User: The target is a NusB family protein from Micavibrio aeruginosavorus.

Target sequence: MVRRIMSTEASSKKSEGSPKARASAARLAAVQAVYQIMTNDQSARAVIDEFRLHRFGQTVDGQDMVVPDGMMFTTIVNGVYDRLNEMESYIANASGRPVTDKPKEPLLHAIMLCGAYEMADSPDVDGPVIISDYLDVTHAFYEQGEARLVNGVLDKLFKALR

Starting minibinder: DLESEIRKALRQISRINDPQAKQEPFDDLMILIELEQQLDDDADDDDDDDEAASIRAIMKRLLAELKEEIEAAQQ

Predicted structure:
Amino acid sequence: MVRRIMSTEASSKKSEGSPKARASAARLAAVQAVYQIMTNDQSARAVIDEFRLHRFGQTVDGQDMVVPDGMMFTTIVNGVYDRLNEMESYIANASGRPVTDKPKEPLLHAIMLCGAYEMADSPDVDGPVIISDYLDVTHAFYEQGEARLVNGVLDKLFKALR
Amino acid sequence: DLESEIRKALRQISRINDPQAKQEPFDDLMILIELEQQLDDDADDDDDDDEAASIRAIMKRLLAELKEEIEAAQQ
Repeated sequence: MVRRIMSTEASSKKSEGSPKARASAARLAAVQAVYQIMTNDQSARAVIDEFRLHRFGQTVDGQDMVVPDGMMFTTIVNGVYDRLNEMESYIANASGRPVTDKPKEPLLHAIMLCGAYEMADSPDVDGPVIISDYLDVTHAFYEQGEARLVNGVLDKLFKALR
Repeated sequence: DLESEIRKALRQISRINDPQAKQEPFDDLMILIELEQQLDDDADDDDDDDEAASIRAIMKRLLAELKEEIEAAQQ
């Protein structure tokens, strides 16, 4: 068991990372949260609360972890679940598959859902930034052709929605 | 290397049939990936070499613990 030690100081002076690092951490956390909701059949609100109260801002073996952008994290997770059927349709269309043929690998599916949501509903974020960060997340988990698939889906969505 | 060991652990976790037994190893794997992400963000600065070494040492310890958790969950 890895022991997380929650910080007892709620200081706004403590640096949690650059805005870019905090956004990338929020995307990773959002993918994990969506995966957990899908595989454990939990409510989005309960999972968001668990992440924000018990995972963000922790120290692991003396190492301060980058604090995910909490508003970005919450927006992505809620946005995926509020508009899930729409996100599934975007993925299916970009993949050339019927909407009933969803990605079978749950973590890969979660990456595509979060990426699709941001592409559709975060116009202030550059499409190439969205693609790059979700490819980075994909590479953390996978070595084979999965990154090419994510890139293909998100690039088609970039061209269609932006 | 550490990155390939992390991906190997993901494959091993995916083979755990009991969803409750899978949760703790998966949560611990995510901590390793968070640390790996921090290494990538800090790689450009020369005076971060000591921090990078510290993060890698923590990752090696956590990876060893994760392997034990996976073995226990498979029994």

Model: All structures and binding outcomes here are computed predictions, not laboratory measurements.

User: The binder's E24, in helix 2, rests against the target's M1. Give me a call on E to S at position 24: keep, cut, or indifferent?

Model: Cut; predicted binding worsens sharply, and no reliable bound arrangement emerges. One contact hardly explains so large a drop. Serine favors helices less than glutamate does, so it may unsettle helix 2.

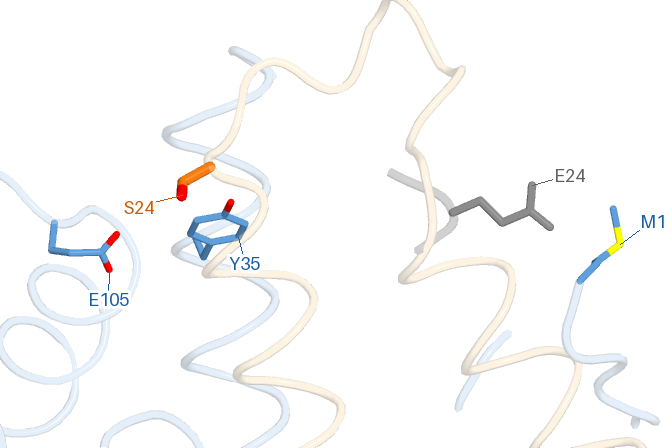
E to S at position 24, overlaid on the incumbent's pose, with the old side chain gray, the new one orange, and target M1, Y35 and E105 blue. Each close-up shows one of several predicted models, with close polar atoms joined by dashes; only those that persist from model to model count as bonds in the text.

User: In binder helix 1, R7 hydrogen bonds to the backbone of target H139 and touches F141, Y142 and E143. Does R to M at position 7 hurt binding?

Model: Yes, it hurts predicted binding, and the binder's placement becomes uncertain. Methionine is long too, but its side chain cannot donate that hydrogen bond, which probably matters.

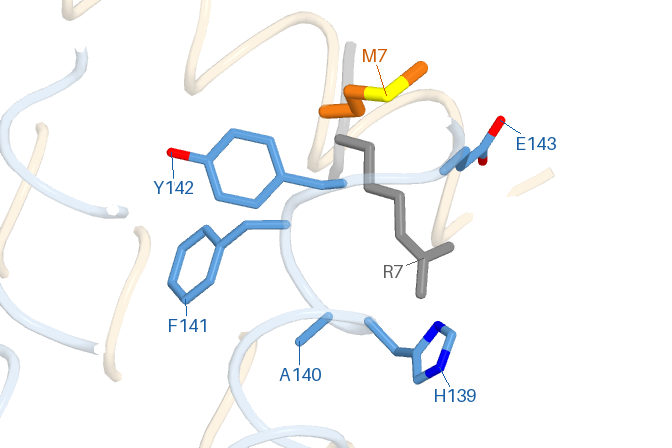
R to M at position 7, beside target H139 through E143.

User: The binder's I31, in helix 2, lies against target R4 and V60. Assess whether I to F at position 31 damages binding.

Model: It does; modelled binding suffers. There are no dependable new contacts to read, but the rigid aromatic ring may be too bulky for the space isoleucine fills.

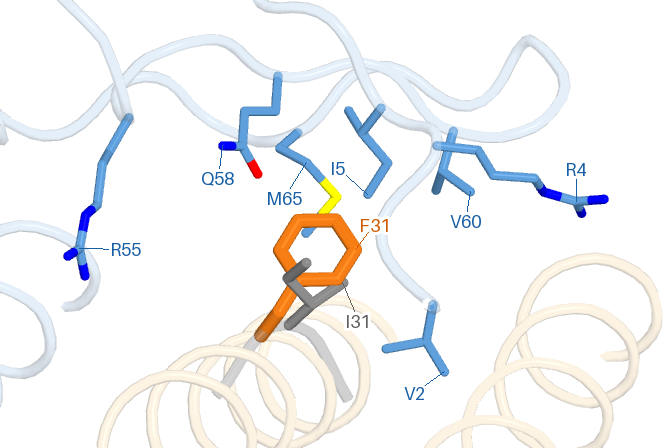
I to F at position 31, near target R4, R55, V60 and M65.

User: I33, in binder helix 2, meets target L28, A140 and F141. I need a binder at least as good as the incumbent. Does I to L at position 33 clear that bar?

Model: No, it is predicted to fall short, with no clear docking position. The two residues match in size and are both hydrophobic, so this patch may prefer isoleucine's branching close to the backbone.

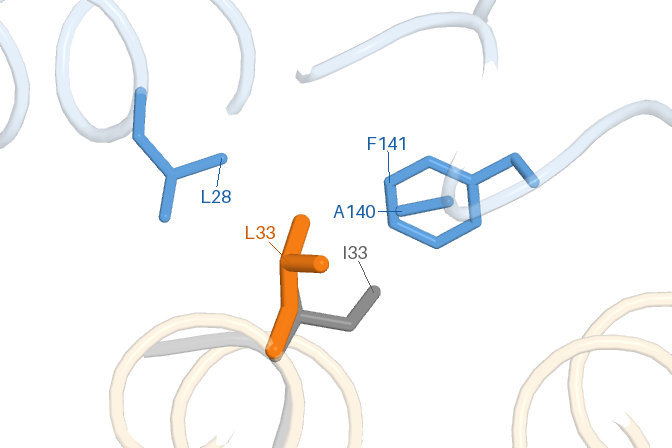
I to L at position 33, facing target L28, A140 and F141.

User: Further along helix 2, the binder's L35 touches target M65. Is L to V at position 35 a keep, a cut, or indifferent?

Model: Cut; computed binding is far worse, and the starting design remains the incumbent. The complex is too uncertain to interpret, though valine may simply be too short to reach the target's M65.

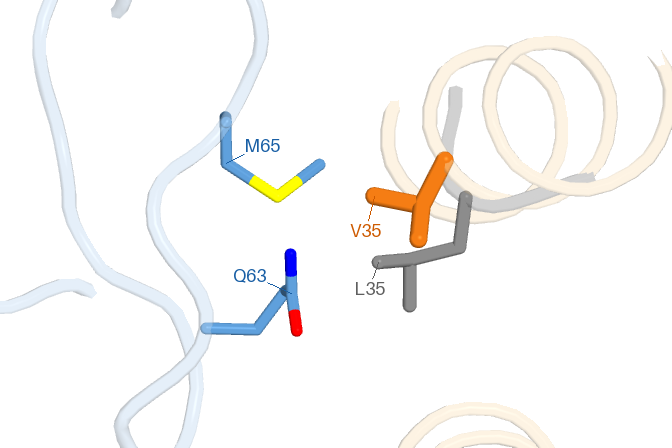
L to V at position 35, overlaid on the incumbent's pose near target Q63 and M65.

User: Back to the binder's I33, against target L28, A140 and F141. Does I to V at position 33 hurt binding?

Model: No, it helps predicted binding greatly, and this design becomes the incumbent. V33 keeps the same partners. Elsewhere, binder D27 gains a hydrogen bond to target Q32, while binder L29 and E69 now touch target F141 and M1, respectively. Valine retains isoleucine's branching with one less carbon, which may let helix 2 settle closer.

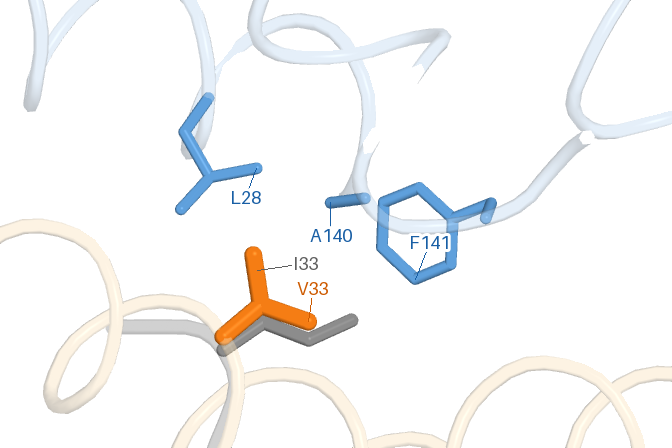
I to V at position 33, facing target L28, A140 and F141.

User: The incumbent's L62, in helix 3, only grazes target V60. Assess whether L to P at position 62 damages binding.

Model: It does; predicted binding suffers badly, and the binder finds no convincing placement. Proline lacks the backbone hydrogen a helix needs, so damage to the fold is a likelier cause than losing so faint a contact.

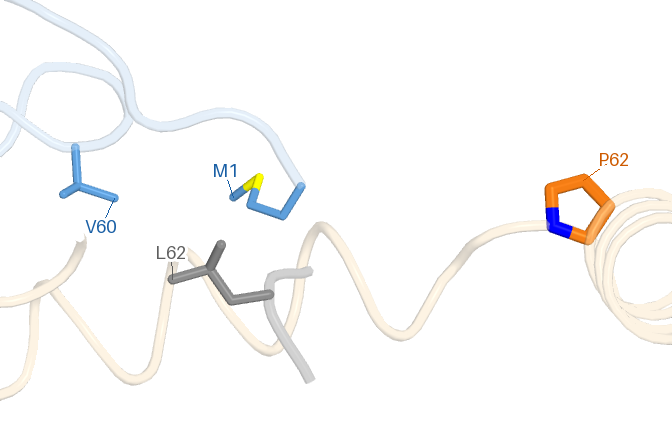
L to P at position 62, overlaid on the incumbent's pose near target M1 and V60.

User: I13, in binder helix 1, has no consistent contact with the target. Is a design with I to L at position 13 at least as good as the incumbent?

Model: Yes, it roughly matches it in predicted binding, but is not carried forward. L13 also lacks a steady partner, which probably explains the tolerance. Binder F26 and E69 lose their respective contacts with target Q32 and M1 at no evident cost.

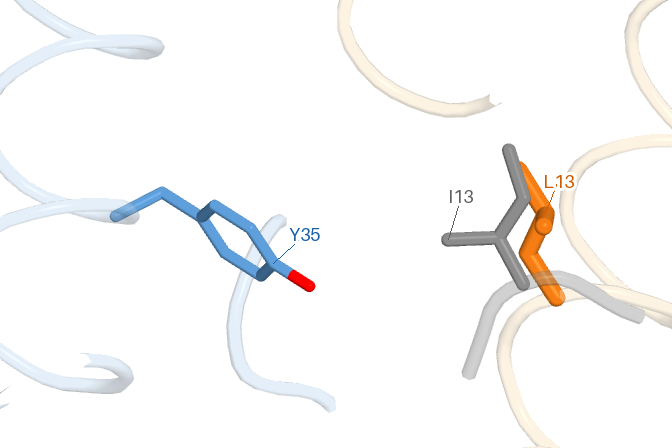
I to L at position 13, shown with target Y35.

User: M30, in binder helix 2, nestles against target L28, Q32 and F141. What is your call on M to E at position 30: keep, cut, or indifferent?

Model: Cut; modelled binding worsens. E30 still touches target Q32 and forms a salt bridge with R55, but leaves L28 and F141. Binder R11 gains a salt bridge to target E143, and binder Q37 touches target S24 and hydrogen bonds to its backbone. Meanwhile, binder F26 and D27 lose target Q32, and binder E69 loses target M1. The new polar contacts apparently cannot offset putting a charge beside a hydrophobic patch.

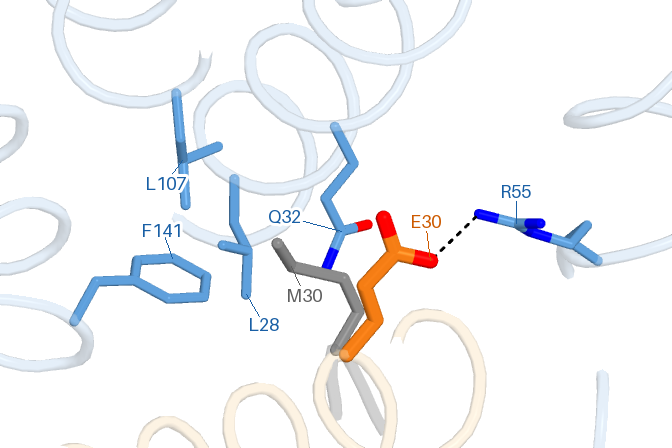
M to E at position 30, among target L28, Q32, R55, L107 and F141.

User: Take the same binder M30, touching target L28, Q32 and F141. Does M to V at position 30 hurt binding?

Model: No, it improves predicted binding, and V30 joins V33 in the new incumbent. Valine keeps target L28 and Q32 but gives up F141. The contacts alone do not explain the gain; perhaps a compact hydrophobic side chain fits with less loss of flexibility.

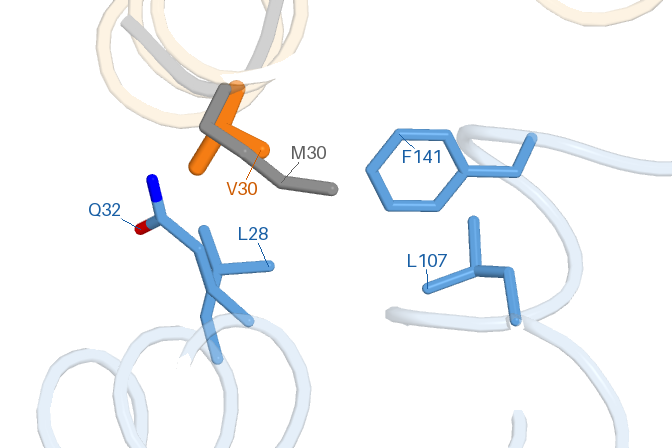
M to V at position 30, among target L28, Q32, L107 and F141.

User: E51, in binder helix 3, hydrogen bonds to target Q63. Assess whether E to K at position 51 damages binding.

Model: It doesn't; computed binding is stable, and the incumbent stays. K51 merely brushes the target's Q63, suggesting that the hydrogen bond contributes little.

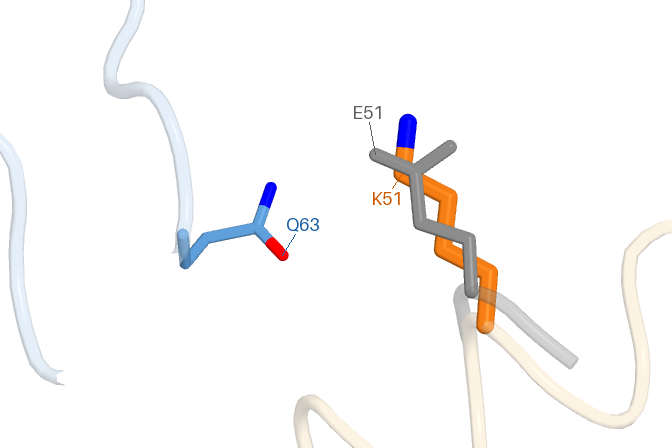
E to K at position 51, beside target Q63.

User: The incumbent's Q37, in helix 2, makes only glancing contact with target L28 and V137. I need to equal or beat the incumbent. Does Q to F at position 37 manage that?

Model: No, it falls far short in the prediction, which yields no trustworthy complex. Although those neighbors are hydrophobic, there may be no room for a rigid ring.

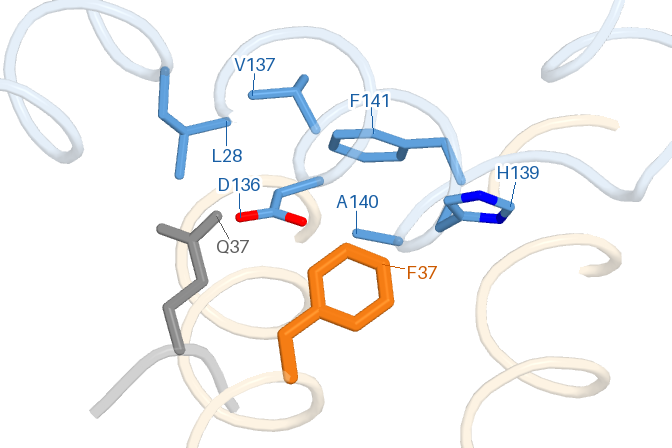
Q to F at position 37, overlaid on the incumbent's pose near target L28, V137, A140 and F141.

User: In the incumbent, E24 of helix 2 no longer has a steady target partner. Give me a call on E to D at position 24: keep, cut, or indifferent?

Model: Cut; predicted binding drops steeply and the docking becomes uncertain, even with the charge preserved. Contacts do not explain this. Aspartate, like serine, forms helices less readily than glutamate, which could account for both results.

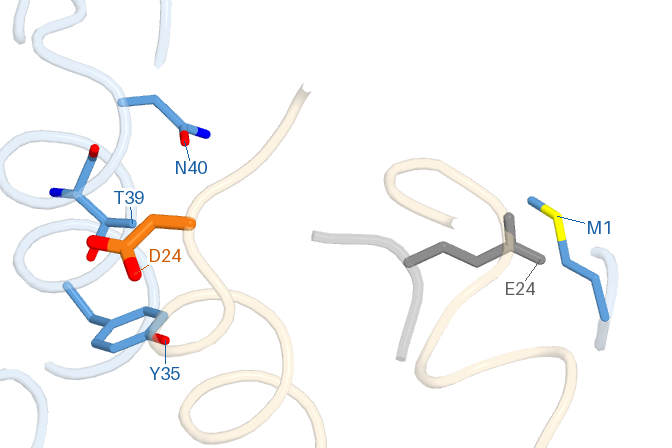
E to D at position 24, overlaid on the incumbent's pose near target M1, Y35, T39 and N40.

User: D27, in binder helix 2, hydrogen bonds to target Q32 and forms a salt bridge with R55. Does D to W at position 27 hurt binding?

Model: Yes, binding is expected to weaken. W27 hydrogen bonds to target Q36 and lies against E50, F51 and R55. Binder E34 picks up a salt bridge with target R55, while binder Q23 loses its hydrogen bond to target N40. Accommodating the large ring may disturb how the helix sits.

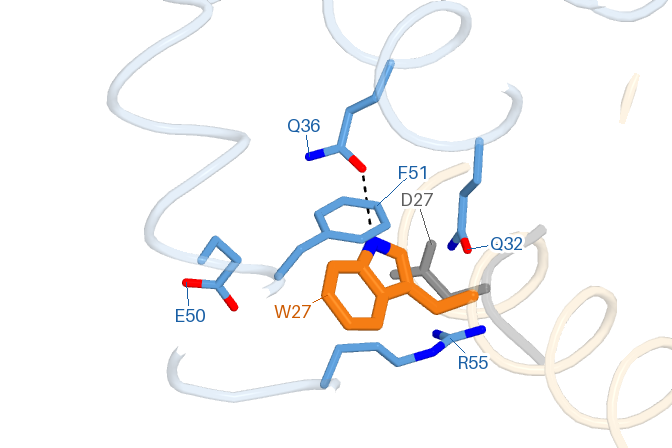
D to W at position 27, among target Q32, Q36, E50, F51 and R55.

User: Staying with binder D27 and its links to target Q32 and R55, assess whether D to R at position 27 damages binding.

Model: It doesn't; modelled binding holds steady, and the incumbent keeps D27. R27 rests against target R4 and R55 despite their like charge, and forms a salt bridge with E50 that may compensate. The bond from binder Q23 to target N40 disappears here too, so that loss alone is unlikely to explain the tryptophan result.

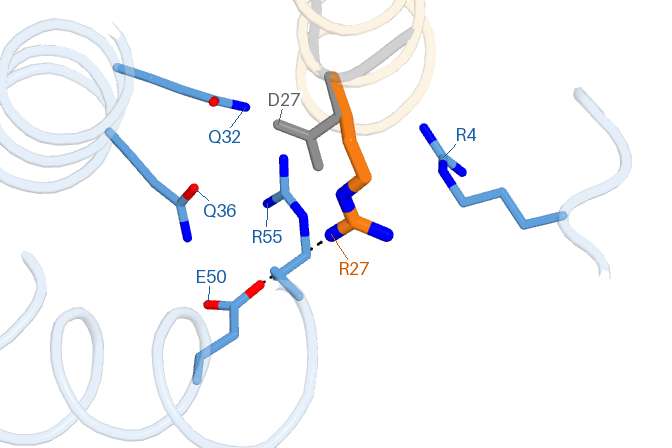
D to R at position 27, among target R4, Q32, Q36, E50 and R55.

User: Q23, in binder helix 2, touches target Q36 and hydrogen bonds to N40. Does Q to M at position 23 clear the bar the incumbent sets?

Model: Yes, it is predicted to match the incumbent, without replacing it. M23 lies along target Y35, Q36, T39 and N40, and this broader packing plausibly makes up for the missing hydrogen bond.

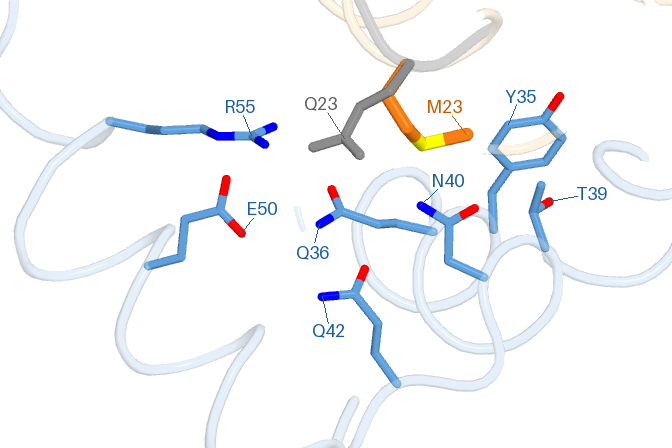
Q to M at position 23, near target Y35, Q36, T39 and N40.

User: Return to E51 in binder helix 3, hydrogen bonded to target Q63. Keep, cut, or indifferent on E to R at position 51?

Model: Indifferent; predicted binding is flat, so E51 stays. R51 only skims target Q63 and D64. As with lysine, the hydrogen bond looks dispensable.

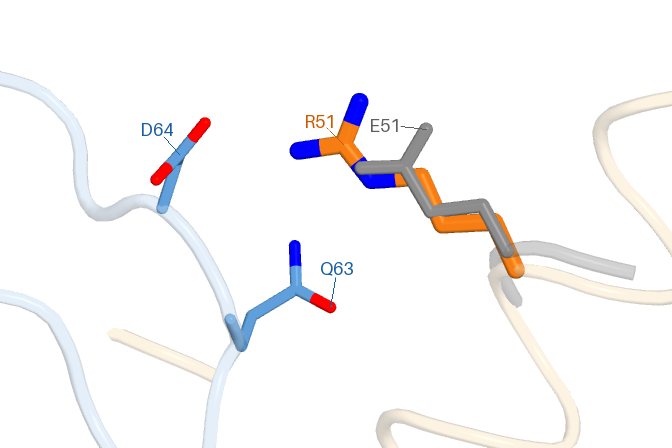
E to R at position 51, beside target Q63 and D64.

User: F26, in binder helix 2, presses against target Q32, Y35 and L107. Does F to T at position 26 hurt binding?

Model: Yes, it hurts computed binding severely, leaving no well-defined complex. Small, polar threonine probably cannot cover the surface that the ring buries.

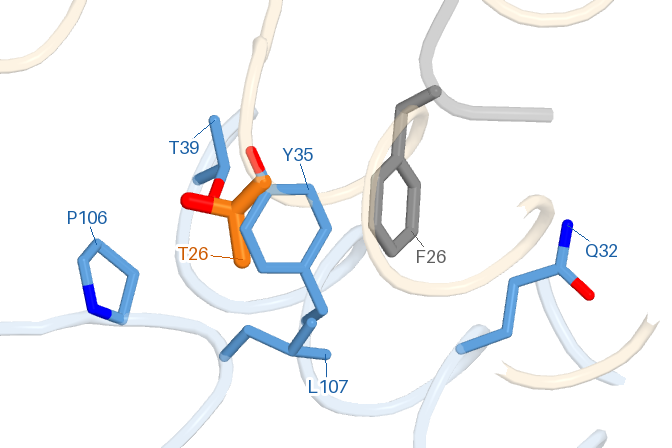
F to T at position 26, overlaid on the incumbent's pose near target Q32, Y35 and L107.

User: Which design is best overall, and what does this target want from a binder?

Model: The best combines I to V at position 33 with M to V at position 30. It is predicted to bind far better than the start, with a confidently modelled interface.

Final sequence: DLESEIRKALRQISRINDPQAKQEPFDDLVILVELEQQLDDDADDDDDDDEAASIRAIMKRLLAELKEEIEAAQQ

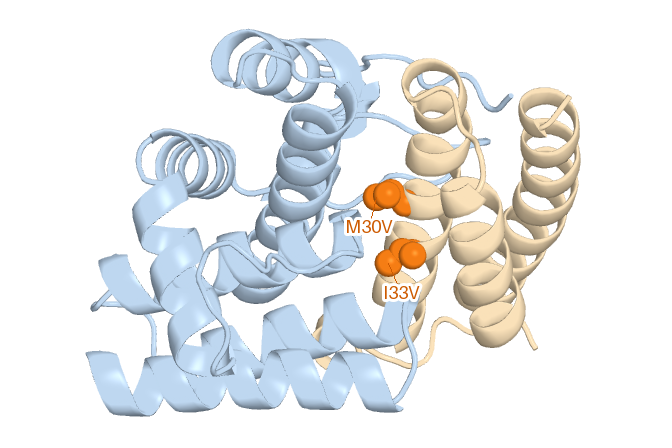
The final complex, with the target pale blue, the binder pale orange, and the changed side chains V30 and V33 as orange spheres.

The predictions favor an interface built around binder helix 2. Compact, branched hydrophobic residues at positions 30 and 33 suit the patch around target L28, with V33 also reaching target A140 and F141. Nearby, they favor keeping aromatic F26 against target Y35 and L107, aliphatic I31 against target V60, and the full length of L35 against target M65. From helix 1, R7 supplies hydrogen bonds to the backbone of target H139 and Y142.

Binder L10 and L29 also cover target F141, while binder Q38, I55 and I58 meet the target loop from D61 to V66, though no change tests these. Binder positions 23 and 51 tolerate the replacements tried, and position 27 accepts aspartate or arginine.

The predictions disfavor bulky rings at binder positions 27, 31 and 37, a negative charge at 30, leucine at 33, and residues likely to weaken a helix, such as serine or aspartate at 24 and proline at 62.